# Editing a nanobody against a YCII-related protein

The target is a YCII-related domain-containing protein from Actinomycetes.

Target sequence: MPRYLVELQYTVDRAGRQPLHPAHADNLHRLAEEGVLLLAGPLTGENAGILLYEADDREHLQRLLDEEPYVEGGIVARTRVREWAPGKGSWITGSSRPARSVGA

Starting nanobody, numbered sequentially along the chain: QVQLVESGGGLVQPGGSLRLSCVDSRSSSGYASQNWYRQAPGKERELVAALILKDYAYYADSVKGRFTISRDNAKNTVYLQMRDLKPEDTAVYYCNLRRGGLWEEQPWGQGTQVTVSS

Every structure and outcome here comes from computational prediction, not from an assay.

## Trial 1

Would I52→R, in CDR2, hurt how this binder sticks to the target? Yes, it's predicted to hurt badly. The binder's I52 rests against the target's V12, L20 and I75, and with arginine the model cannot place the binder reliably. That patch is hydrophobic, so burying a long, charged side chain there is probably too costly.

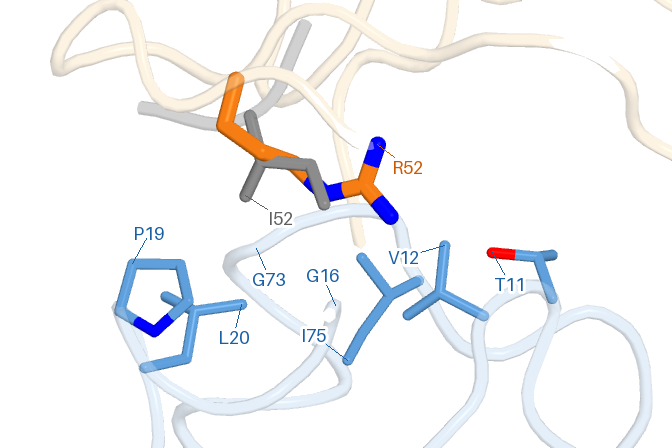
I52→R laid onto the earlier pose, with the old side chain gray, the new one orange and target residues, including V12, L20 and I75, blue. The close-ups each come from a single predicted structure, whose polar contacts are dashed; the text goes by what most predictions agree on, which may be fewer bonds.

## Trial 2

Does W103→N, in CDR3, make this a better binder? Yes, the prediction says it does. The tryptophan only grazes the target's A77, and the asparagine holds no consistent contact, so contacts don't explain the gain. Perhaps the loop settles more easily without the large ring. The edit enters the working design.

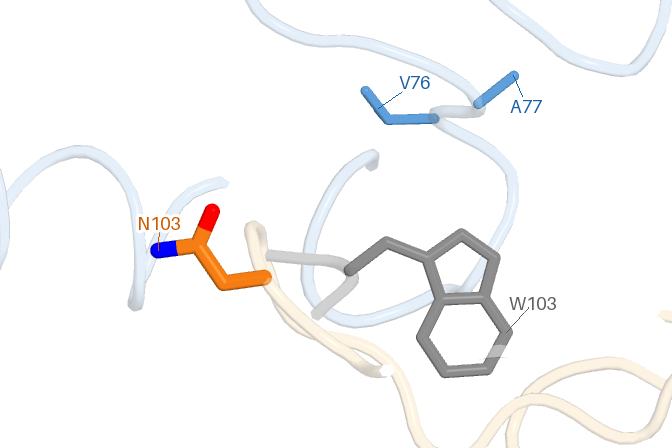
W103→N beside the target's V76 and A77.

## Trial 3

Could I52→M boost the binder's affinity for the target? No, predicted binding stays about level. Methionine keeps the target's L20 and I75 but lets go of V12, while the binder's Y56 loses its packing on G16 and its hydrogen bond to the A15 backbone. Staying hydrophobic seems to be enough here, but brings no advantage, so isoleucine remains.

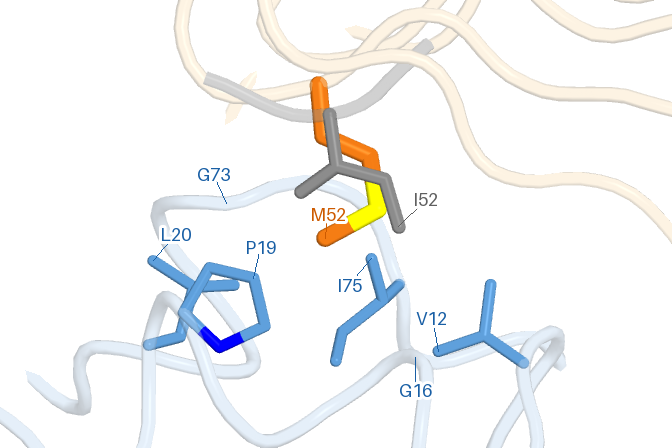
I52→M among target residues including V12, L20 and I75.

## Trial 4

Would A32→Y, in CDR1, weaken the binder's hold? Yes, it's predicted to weaken it greatly. Alanine sits snugly against the target's G73, whereas tyrosine only brushes E72 and G73, and the binder's Y56 slips off G16. A glycine lets a partner come very close, which may leave no room for a ring. Alanine stays.

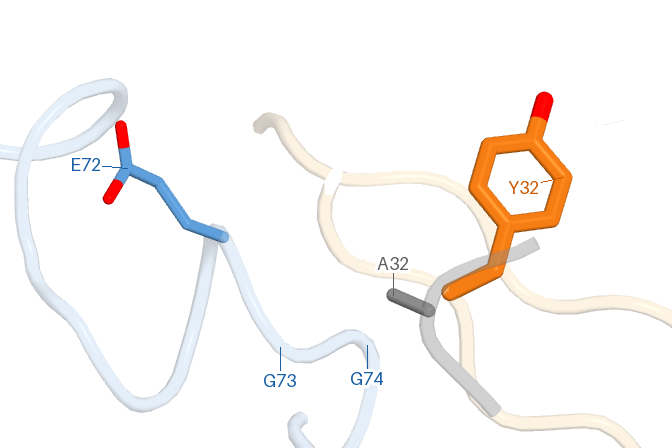
A32→Y near the target's E72, G73 and G74.

## Trial 5

Does S33→A, in CDR1, improve the binder? No, it's predicted to be much the same. Serine lies against the target's G74 and hydrogen-bonds to its backbone, and alanine keeps only the packing. The close fit apparently matters more than the hydroxyl. The working design keeps serine.

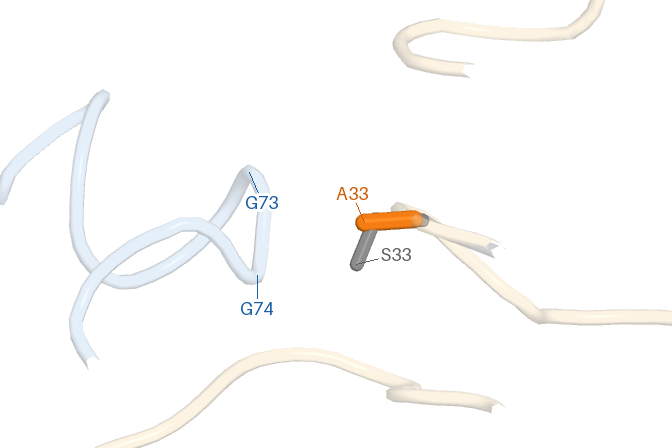
S33→A beside the target's G73 and G74.

## Trial 6

Could Y58→L, in CDR2, strengthen binding? No, predicted binding falls sharply. Tyrosine covers the target's V12, D13 and G16, while leucine misses D13. Elsewhere, the binder's I52 loses V12 and its Y56 loses A15 and G16, though R98 picks up T11. The broad ring may help seat all of CDR2, and it stays.

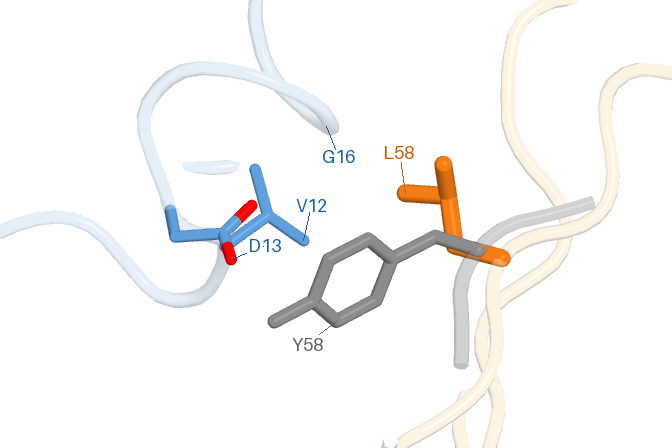
Y58→L against the target's V12, D13 and G16.

## Trial 7

Would R99→L, in CDR3, hurt binding? No, the model suggests no real effect. Arginine and leucine both make only glancing contact with the target's E72. Opposite charges might suggest a salt bridge, but the positive charge appears dispensable. The edit is not carried forward.

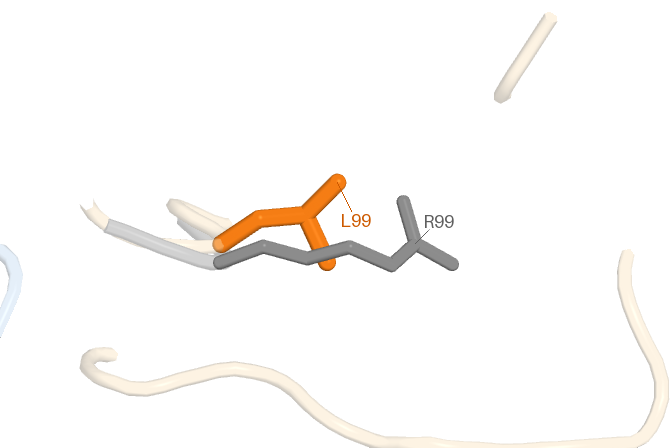
R99→L, with no target residue close enough to draw.

## Trial 8

Does R98→G, in CDR3, make a better binder? No, a far worse one, by prediction. Arginine leans on the target's G74 and hydrogen-bonds to the backbone of G74 and V76, whereas glycine hardly reaches G74. Arginine's long arm and hydrogen-bond donors suit exposed backbone carbonyls, so this probably removes an anchor. R98 stays.

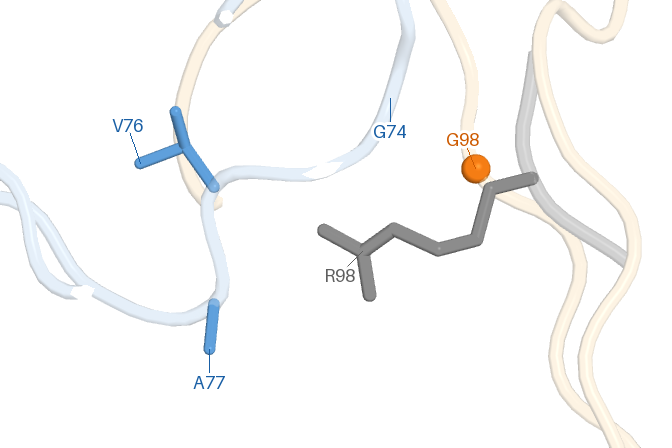
R98→G near the target's G74, V76 and A77.

## Trial 9

Could S33→G raise affinity? No, it's expected to lower it severely. Serine's packing and hydrogen bond at the target's G74 give way to a complex with no dependable arrangement. Since alanine is tolerated, the missing hydroxyl is an unlikely cause. Glycine also removes the beta carbon and frees the backbone, which may unsettle CDR1. Serine is retained.

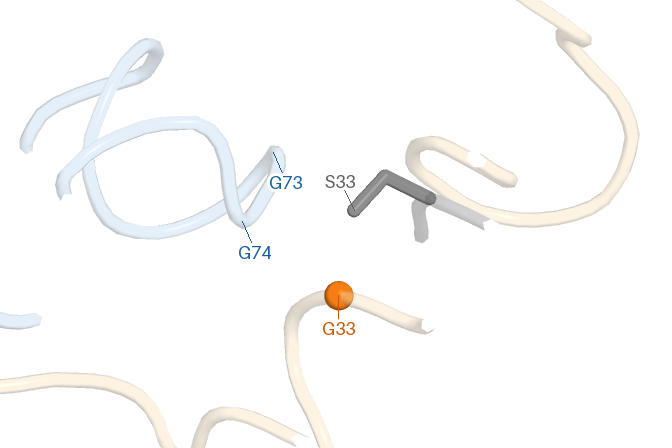
S33→G beside the target's G73 and G74.

## Trial 10

Would L102→V, in CDR3, loosen the binder's grip? No, it's actually predicted to help. Leucine touches the target's L65, V71 and T79, and valine keeps L65 and T79. The binder's N103 now settles against T79, while its Y56 leaves G16. The shorter side chain may let the loop lie closer to the target's strand while still meeting hydrophobic L65. V102 joins the working design.

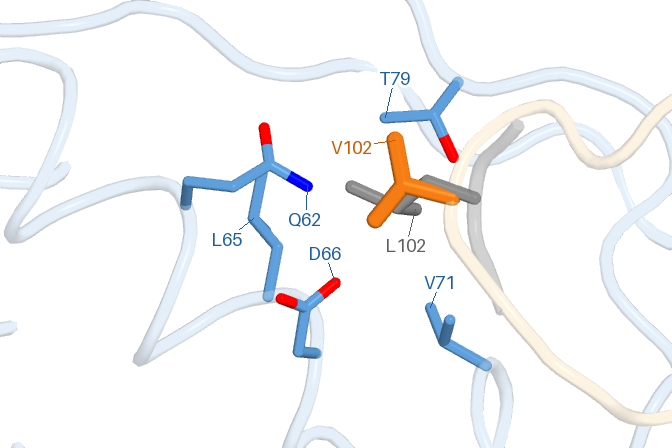
L102→V among target residues including L65, V71 and T79.

## Trial 11

Does S33→A make a better binder now that V102 is in place? No, the prediction is again about the same. Alanine still rests on the target's G74 and gives up serine's hydrogen bond, so the tolerance survives the change in CDR3. Serine stays.

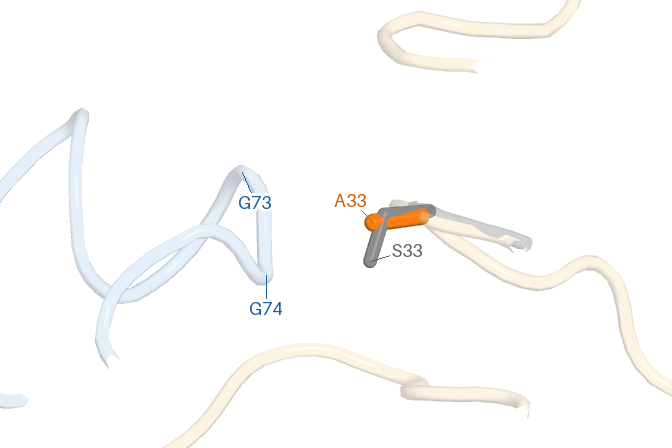
S33→A next to the target's G73 and G74.

## Trial 12

Could R99→G boost affinity? No, the model expects weaker binding. Arginine skims the target's E72 and glycine skims V71 and G74, so contacts say little. Because leucine is tolerated, a plausible cause is that glycine makes CDR3 too flexible. The working design is unchanged.

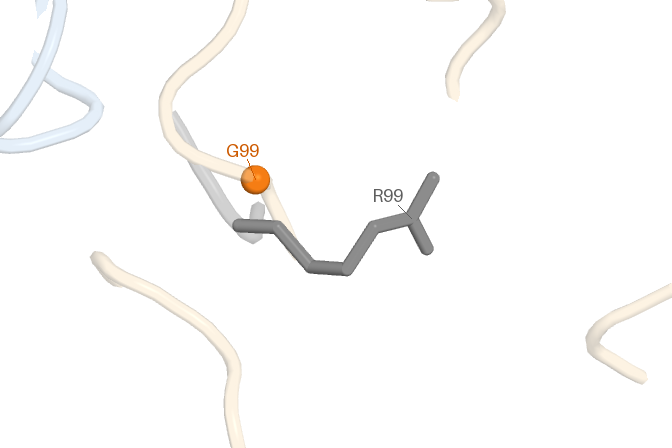
R99→G, with no target residue within drawing range.

## Trial 13

Would R98→F hurt the binder's hold? Yes, the predicted loss is large. Phenylalanine still lies against the target's G74, but cannot make arginine's hydrogen bond to the V76 backbone. With glycine also faring poorly, this position seems to need a polar tip as well as bulk. Arginine remains.

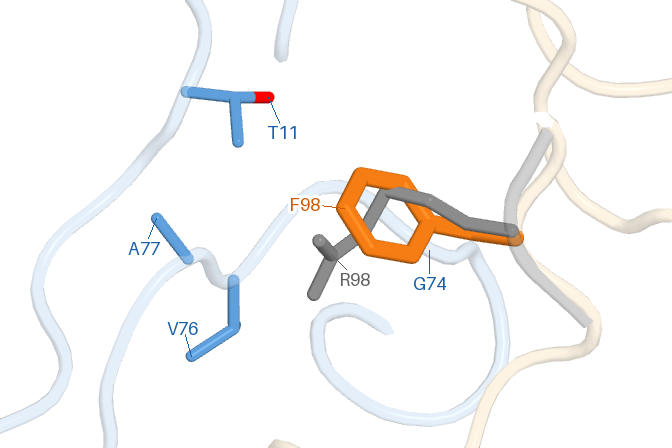
R98→F near the target's T11, G74, V76 and A77.

## Trial 14

Does R99→L improve the binder when paired with V102? No, it's predicted to be no different. Either side chain scarcely meets the target's E72, which fits a position that supports the loop more than it grips the target. The edit is left out.

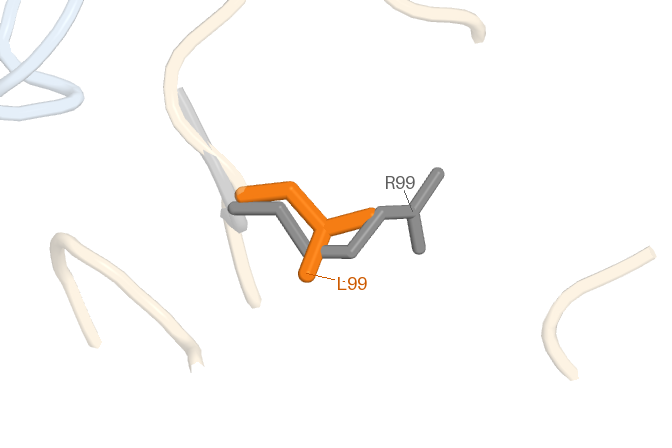
R99→L, with no target residue near enough to show.

## Trial 15

Could G100→L, in CDR3, tighten binding? No, predicted binding drops steeply. Glycine passes lightly by the target's V71, E72 and G74, and with leucine the model finds no convincing placement for the binder. The loop may lack room for a side chain, or need a bend that glycine makes most easily. G100 stays.

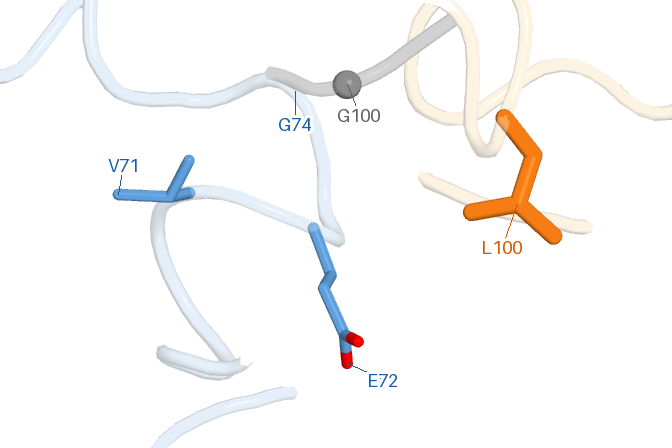
G100→L laid onto the earlier pose, near the target's V71, E72 and G74.

## Trial 16

Would N103→H hurt binding? Yes, it's predicted to hurt a great deal. In the working design, asparagine packs against the target's T79 and hydrogen-bonds to its backbone. Histidine loses that hold and only grazes Q62. Like the original tryptophan, a ring seems to suit this spot less well than a compact amide. Asparagine stays.

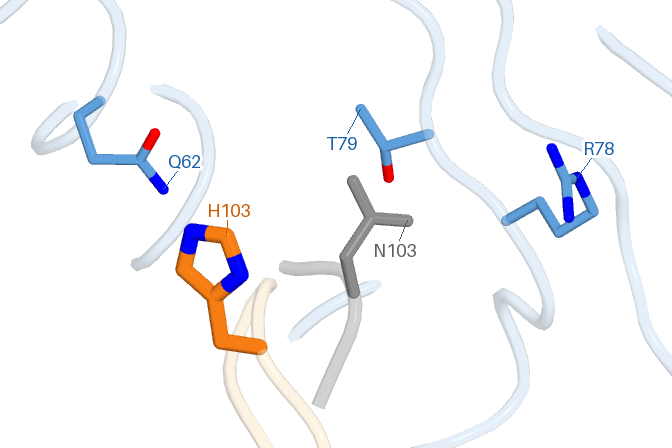
N103→H near the target's Q62, R78 and T79.

## Trial 17

Does S33→N make a better binder? No, the model ranks it far worse. Asparagine keeps serine's contacts with the target's G74 and adds a hydrogen bond to the G73 backbone, and the binder's I52 gains G16. Yet its V102 and N103 both lose T79. The larger side chain may tilt the binder, trading a local gain for the CDR3 contacts. Serine remains.

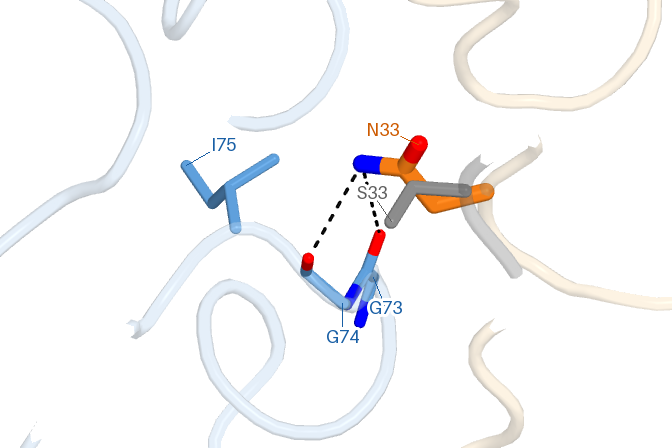
S33→N beside the target's G73, G74 and I75.

## What this target wants

The best design overall carries W103→N and L102→V. It is predicted to bind better than the starting nanobody, with moderate confidence in the modelled interface.

Final sequence: QVQLVESGGGLVQPGGSLRLSCVDSRSSSGYASQNWYRQAPGKERELVAALILKDYAYYADSVKGRFTISRDNAKNTVYLQMRDLKPEDTAVYYCNLRRGGVNEEQPWGQGTQVTVSS

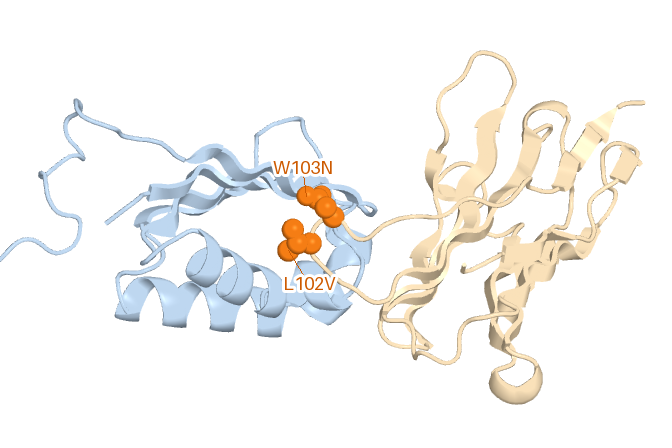
The final complex, with the target pale blue, the binder pale orange and the changed side chains as orange spheres.

In CDR2, the predictions favor a hydrophobic residue at 52, isoleucine or methionine, against the target's L20 and I75. They also favor tyrosine at 58, which spans V12, D13 and G16 and hydrogen-bonds to D13 in the final model. The binder's L47, L53 and Y56 extend this face, but go untested.

In CDR1, they favor small side chains against the target's G73 and G74: alanine at 32, and serine or alanine at 33.

In CDR3, they favor arginine at 98 to reach the target's V76 backbone, and glycine at 100, next to where the binder's G101 pairs backbone to backbone with V71. Position 99 accepts arginine or leucine. Valine at 102 meets the target's L65 and T79, and asparagine at 103 bonds to the T79 backbone.

The predictions argue against arginine at 52, leucine at 58 or 100, rings at 32, 98 or 103, asparagine at 33, and glycine at 33, 98 or 99. A close fit across the whole interface appears to count for more than an extra local contact.